# Exploring a minibinder for SulA, one side chain at a time

The target is the cell division inhibitor SulA from Oceanospirillaceae.

Target sequence: MIQVRNHRGRSHLGLLPKTENNQIHQKTTSAKADFGKITEIVTSSGELNDIPLLMPLLAQLSHEDRWFAWISPPVNLPRSLLENAGIDLSKVILLYPDAQHSVLHLAKKALSAGTCHAVISWAEEISEHEIKNLEQSAQLGRSNGILIRRRHHH

Starting minibinder: MKPPFTEELDREMREAIMRFSYLHYLYKVKGEVSEEELRRRIKKAAERFARFIEDEEELEEAREFLENEPSVVDLLFFFMSLFRRLKRRR

Backbone model:
């Protein structure tokens, strides 16, 4: 069971093929930037094997020249599952919070640094204000973010 | 003369990231590796790969950063930046 939320207005379909015309002034609905978005996905457990439809996206994101940062991934990293899905783990870097770096801080830093093209974070619920800040960070670093949140089950 | 950045070095740096990820998992999830051991291993690798920085000012800044006892997080962001800089030199 998977719920996907786009926290910055409507997703007007990703029908934005890169054209040789480079029409920066294209209409808003057709001029879609490939960065600056934060996508929230709600799952029952937050484990990677609970979201098999995400695996092709993760594989695609791992084949860029920049890093793919994973913040607080689940305790069981099924390496064979990830590699079988085509994920290039040599381009994935794990980040965990510490006393000076919260999950939100790590996400902002990774999204804005320009060294990562994509960041995925396993986190508890993040407010809309915080998501807006993450979108600004993604815009600055020309990156995209994915937030995986567990559905409440207590 | 600094050793050139090669496809083998690129591969070694990517393999180091995979090892850091496994060690990070052992530290945060299993409790089998201390934070200090993880930090020390990442720092040692960062020092090795920093040798390939061509600009002497950047190299000195990297050495200073590494000597100031950076946290694991600071080291990982440093490594990500270093990899991108060295790869662009190809």
């Amino acid at each position: 069971m998977i719920q996907v939320r786009n926290h910055r207005g409507r997703s007007h379909l990703g029908l934005l093929p890169k054209t040789e015309n480079n029409q920066i002034h294209q209409k808003t609905t057709s001029a879609k930037a490939d960065f600056g978005k934060i996508t929230e996905i709600v799952t029952s457990s937050g484990e990677l094997n609970d979201i098999p439809l995400l695996m092709p996206l993760l594989a695609q994101l791992s084949h860029e020249d920049r890093w793919f940062a994973w913040i607080s991934p689940p305790v069981n990293l099924p390496r064979s599952l990830l590699e079988n899905a085509g994920i290039d783990l040599s381009k994935v870097i794990l980040l965990y919070p510490d006393a000076q770096h919260s999950v939100l801080h790590l996400a902002k830093k990774a999204l804005s640094a320009g060294t990562c093209h994509a960041v995925i974070s396993w986190a508890e619920e993040i407010s809309e204000h915080e998501i807006k800040n993450l979108e600004q960070s993604a815009q600055l670093g020309r990156s995209n973010g994915i937030l995986i949140r567990r559905r409440h089950h207590h | 003369m600094k050793p050139p950045f090669t496809e083998e070095l690129d591969r070694e740096m990517r393999e180091a990231i995979m090892r850091f990820s496994y060690l990070h998992y052992l530290y945060k999830v299993k409790g089998e590796v201390s934070e200090e051991e993880l930090r020390r291993r990442i720092k040692k690798a960062a020092e090795r790969f920093a040798r390939f920085i061509e600009d002497e000012e950047e190299l000195e800044e990297a050495r200073e950063f590494l000597e100031n006892e950076p946290s694991v997080v600071d080291l990982l962001f440093f490594f990500m930046s270093l990899f991108r800089r060295l790869k662009r030199r190809r």

Every structure here is a prediction, and every binding outcome is inferred from those models rather than measured.

## 1. p.Leu76Phe

Binder Leu76, in helix 4, rests against the target's strand residues Ile93 and Leu95. Replacing it with phenylalanine is predicted to be harmless, and the starting design remains the current lead. The ring keeps target Leu95 but loses Ile93, suggesting some freedom in how this hydrophobic patch is covered.

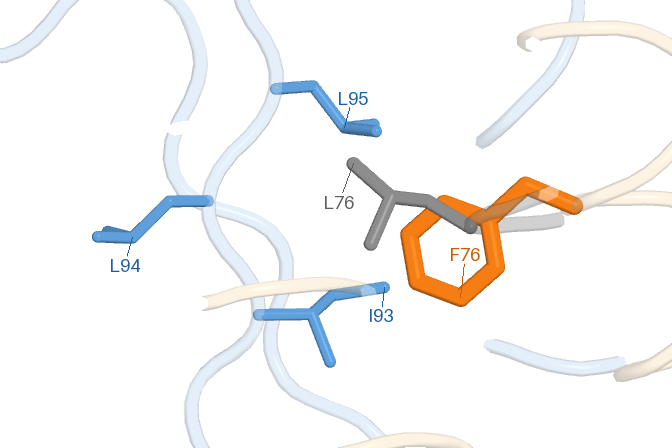
Binder p.Leu76Phe, with the old side chain in gray, the new one in orange, and target Ile93, Leu94 and Leu95 in blue. Dashes in these pictures mark polar contacts in a single prediction; the text goes by what most predictions agree on, which may be fewer bonds.

## 2. p.Arg14Asn

In binder helix 1, Arg14 hydrogen-bonds to Ser90 in a target loop. Asparagine is predicted to be neutral here and is not kept. The shorter side chain only grazes target Trp67 and Ser90, so the original hydrogen bond probably contributes little.

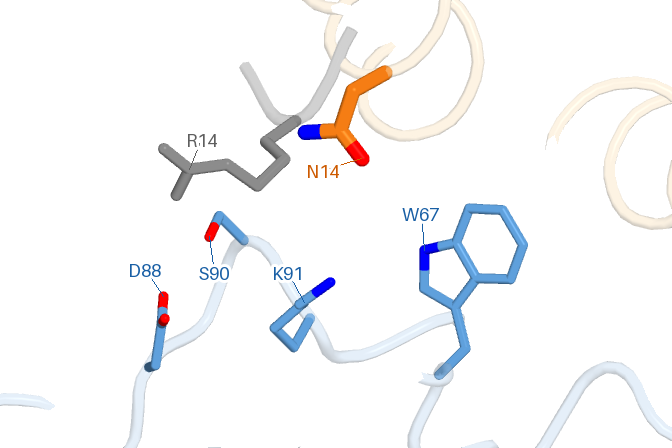
Binder p.Arg14Asn beside target Trp67, Asp88, Ser90 and Lys91.

## 3. p.Met80Thr

Met80 extends from binder helix 4 onto target Trp67 and Ile93. The threonine mutant is predicted to be harmful, so methionine stays. Threonine still touches both partners, but a short, branched side chain with a hydroxyl may fill this greasy site less well.

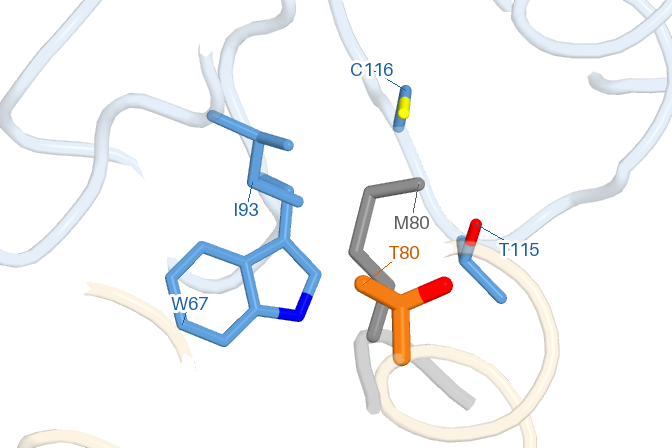
Binder p.Met80Thr with target Trp67, Ile93, Thr115 and Cys116.

## 4. p.Met80Trp

This mutant puts a large indole ring where binder Met80 meets target Trp67 and Ile93. It is predicted to be harmful and is dropped. Tryptophan keeps target Ile93 and adds Leu95, Thr115 and Cys116, but leaves Trp67. Fitting the site's shape seems to matter more than touching extra residues.

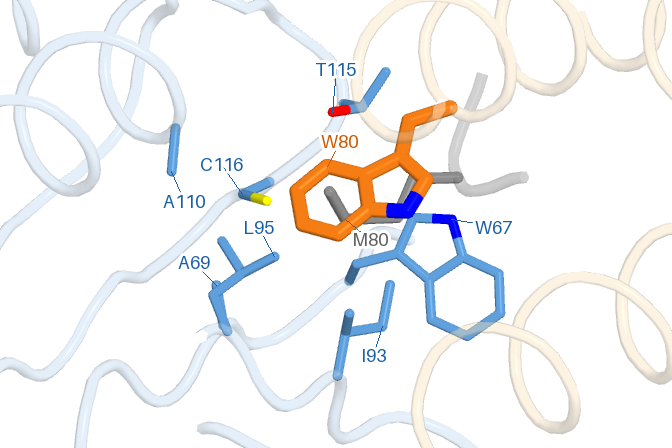
Binder p.Met80Trp among target Trp67, Ile93, Leu95, Thr115 and Cys116.

## 5. p.Leu76Trp

Tryptophan now replaces binder Leu76, which lies on target Ile93 and Leu95. The substitution is predicted to be very harmful, and the current lead stands. The indole touches the same partners, while binder Ser21 loses target Leu94. Those contacts hardly explain so large a penalty, though with phenylalanine tolerated, tryptophan may simply exceed the available room.

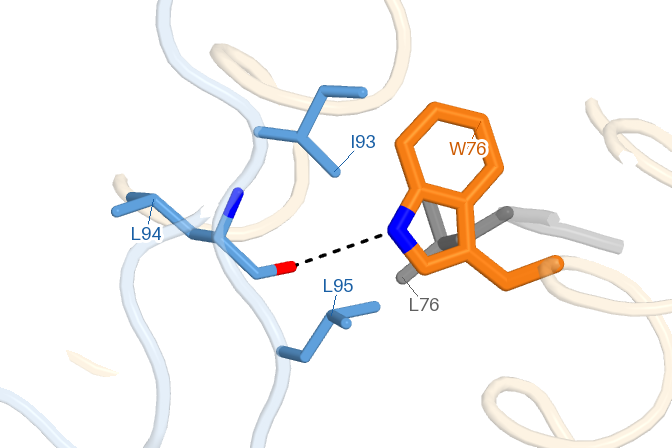
Binder p.Leu76Trp against target Ile93, Leu94 and Leu95.

## 6. p.Lys28Arg

Binder Lys28, in helix 1, leans on target Tyr96 and hydrogen-bonds to the backbone of Pro97. Swapping in arginine is predicted to be harmless, with no gain to carry forward. Both interactions survive, probably because either residue offers a long stalk tipped with a hydrogen-bond donor.

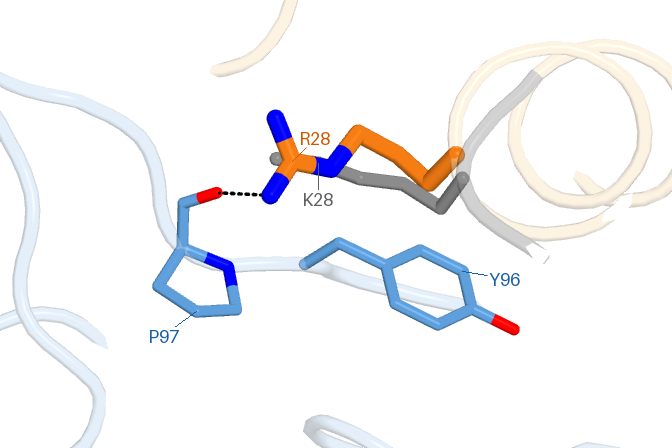
Binder p.Lys28Arg next to target Tyr96 and Pro97.

## 7. p.Leu76Met

Here binder Leu76, over target Ile93 and Leu95, gives way to an unbranched methionine. The effect is predicted to be neutral, so leucine remains. Like phenylalanine, methionine keeps target Leu95 and lets go of Ile93. A hydrophobic side chain of moderate size appears to be enough.

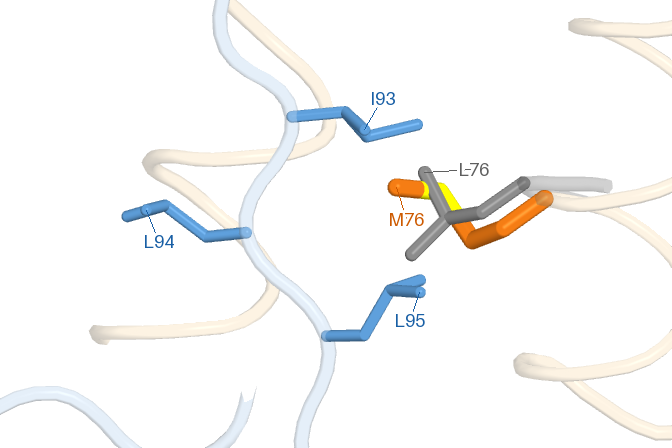
Binder p.Leu76Met with target Ile93, Leu94 and Leu95.

## 8. p.Ser71His

Ser71 sits in a binder loop, just brushing target Asp98 and His101. Histidine is predicted to be harmless but is not adopted. Its ring settles against target His101, and binder Asp74 gains a salt bridge to target Lys109. Binder Ser21 and Leu76 lose target Leu94 and Leu95 respectively, so gains and losses may cancel.

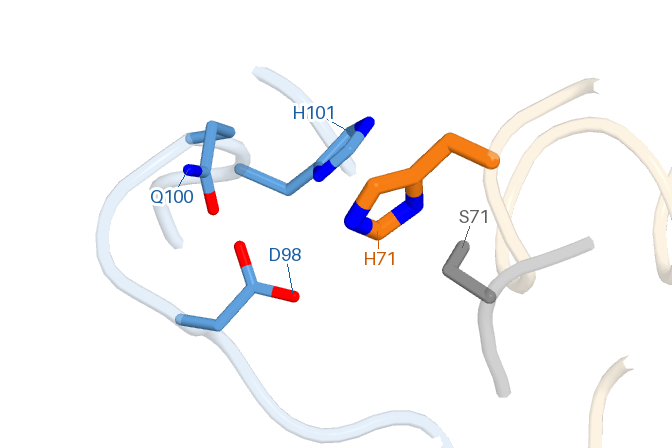
Binder p.Ser71His near target Asp98, Gln100 and His101.

## 9. p.Arg14Lys

This substitution keeps the positive charge of binder Arg14, the hydrogen-bond partner of target Ser90. It is predicted to be neutral, leaving the current lead unchanged. Lysine touches Ser90 without the hydrogen bond. Taken with the asparagine mutant, this suggests that neither the bond nor the charge is essential.

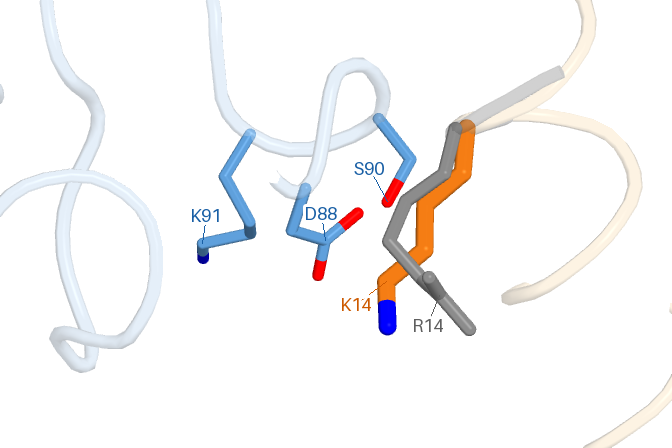
Binder p.Arg14Lys beside target Asp88, Ser90 and Lys91.

## 10. p.Met18Val

Met18, in binder helix 1, contacts the target's loop residues Leu89 and Ser90. Valine is predicted to be helpful, and this mutant becomes the current lead. Its partners are the same, so the contacts alone do not explain the gain. Perhaps a compact side chain covers the loop while giving up less flexibility than methionine does.

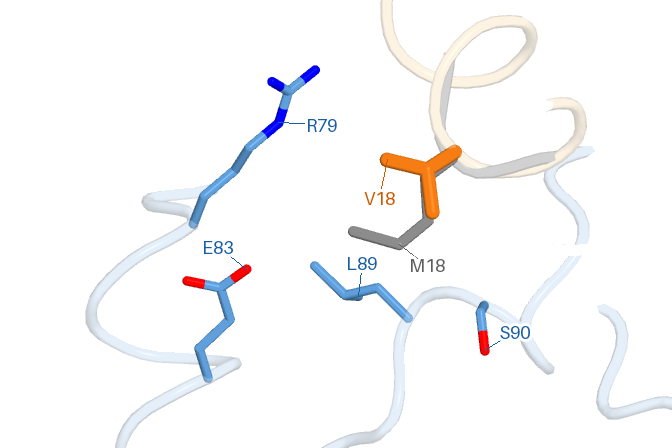
Binder p.Met18Val with target Arg79, Glu83, Leu89 and Ser90.

## 11. p.Glu64Ser

In the current lead, now carrying Val18, Glu64 lies in helix 3 and makes no consistent contact with the target. Changing it to serine is predicted to be harmless, and the change is not kept. Serine also stays clear of the target, which probably explains the indifference, although some contacts along binder helix 1 rearrange.

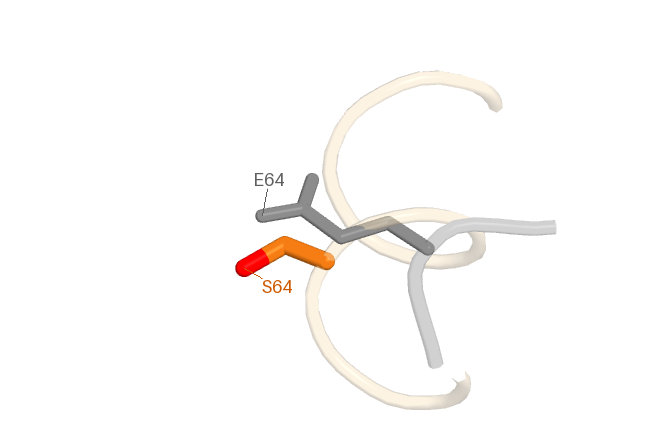
Binder p.Glu64Ser, with no target residue near enough to be drawn.

## 12. p.Met80Gln

Met80 of the current lead nestles against target Trp67 and Ile93, and its backbone hydrogen-bonds to Trp67. Glutamine in its place is predicted to be severely harmful and is rejected. It touches target Ile93 and Thr115 but loses both interactions with Trp67. Since glutamine is about as long as methionine, the likely problem is a polar amide in a hydrophobic site.

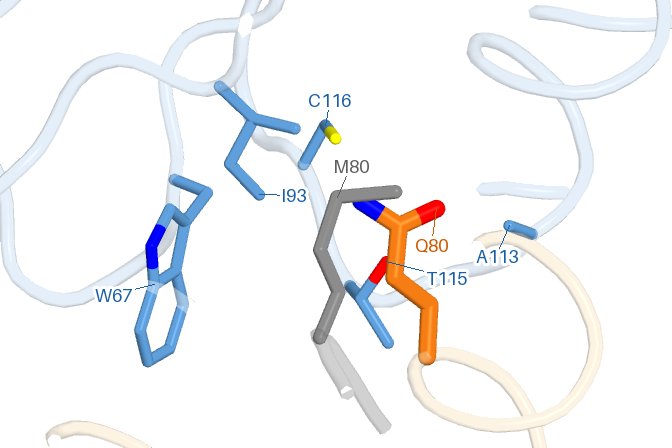
Binder p.Met80Gln among target Trp67, Ile93, Ala113, Thr115 and Cys116.

## 13. p.Phe77Met

From binder helix 4, Phe77 spans target Leu95 on a strand and Lys109 and Ala110 on a helix. Methionine is predicted to be harmful here, so the ring stays. The new side chain reaches target Leu95 and Lys109 but misses Ala110. A broad, rigid ring plausibly fills the space between strand and helix better than a thin, flexible chain.

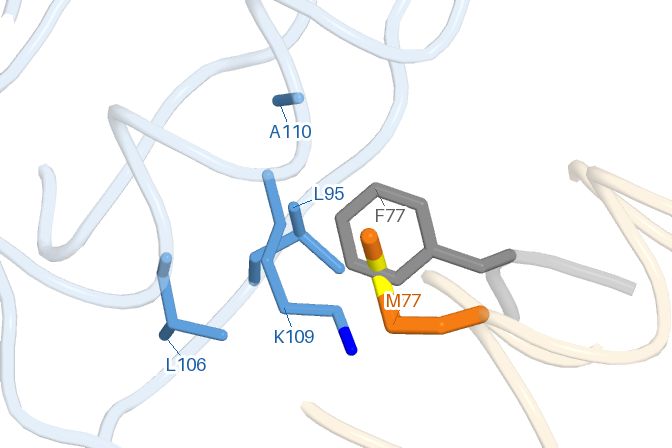
Binder p.Phe77Met with target Leu95, Leu106, Lys109 and Ala110.

## 14. p.Met80Ile

Isoleucine preserves the hydrophobic character of binder Met80, the partner of target Trp67 and Ile93. This mutant is predicted to be harmful and is set aside. Isoleucine contacts target Ile93 and Thr115, losing the packing and backbone hydrogen bond with Trp67. Across the variants tried, the site seems to favor methionine's combination of reach, slenderness and low polarity.

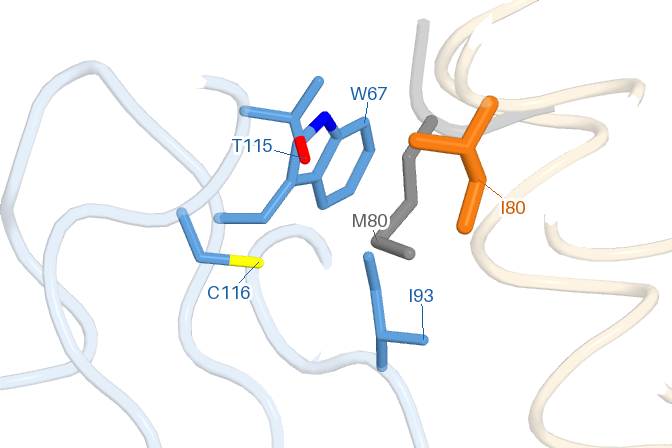
Binder p.Met80Ile beside target Trp67, Ile93, Thr115 and Cys116.

## 15. p.Tyr25Pro

Tyr25, in binder helix 1, makes only glancing contact with target Val75. The move to proline is predicted to be harmful, and the current lead is unchanged. Proline touches target Tyr96, while binder Arg14 loses its hydrogen bond to target Ser90 and binder Val18 loses target Leu89. Lacking a backbone amide hydrogen, proline may distort the helix that positions these residues.

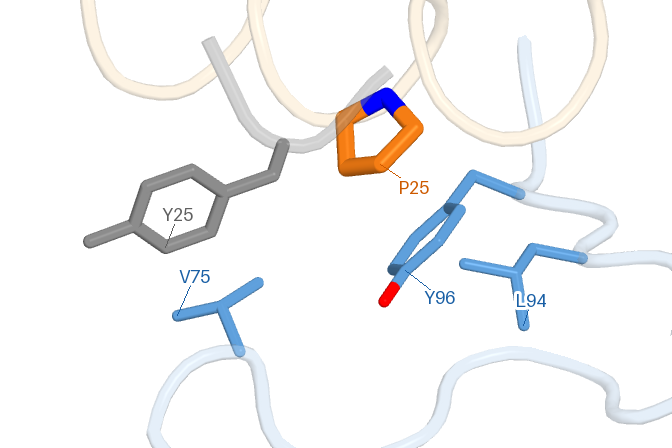
Binder p.Tyr25Pro near target Val75, Leu94 and Tyr96.

## 16. p.His24Phe

His24, in helix 1 of the current lead, lies against target Tyr96. Phenylalanine is predicted to be helpful, making this mutant the current lead. The new ring keeps target Tyr96 and adds Leu94, while binder Lys28 picks up target Val75. A nonpolar ring probably suits these leucine and tyrosine side chains better than a polar imidazole does.

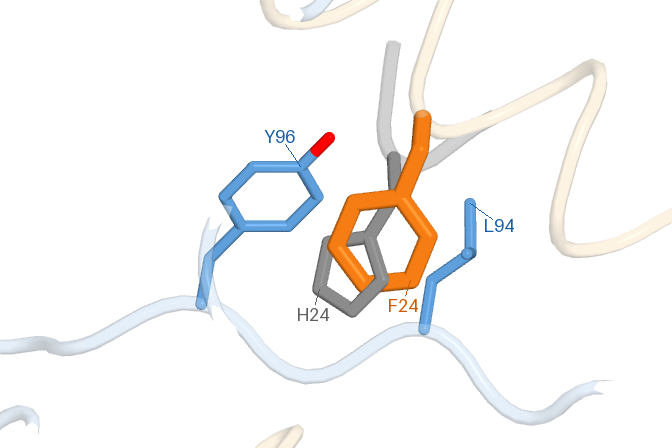
Binder p.His24Phe against target Leu94 and Tyr96.

## The final design

The best design carries p.Met18Val/p.His24Phe. Together, the substitutions are predicted to be very helpful relative to the start, and the interface is modelled with confidence.

Final sequence: MKPPFTEELDREMREAIVRFSYLFYLYKVKGEVSEEELRRRIKKAAERFARFIEDEEELEEAREFLENEPSVVDLLFFFMSLFRRLKRRR

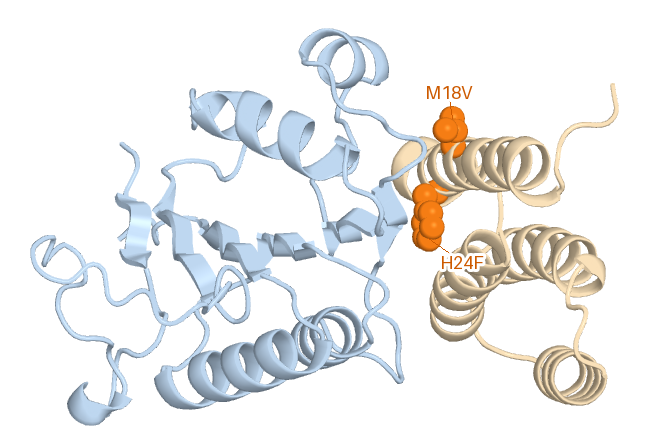
The whole final complex, with the target in pale blue, the binder in pale orange, and binder Val18 and Phe24 as orange spheres.

## What SulA wants from a binder

The predictions favor well-fitted hydrophobic side chains over target Trp67 and the stretch from Ile93 to Tyr96. On binder helix 4, they favor methionine at position 80, against target Trp67 and Ile93, and phenylalanine at 77, bridging target Leu95, Lys109 and Ala110. Binder position 76 accepts leucine, methionine or phenylalanine. Binder Ile17, Phe79 and Phe83 also surround target Trp67, though their preferences are untested.

On binder helix 1, the models prefer compact valine to methionine at position 18, and nonpolar phenylalanine to histidine at 24. Lysine or arginine serves at 28, while binder positions 14, 64 and 71 tolerate the substitutions tried.

The predictions argue against polar, branched or bulky replacements for binder Met80, glutamine above all. They also disfavor tryptophan at 76, trading the ring at 77 for methionine, and proline at 25, within helix 1.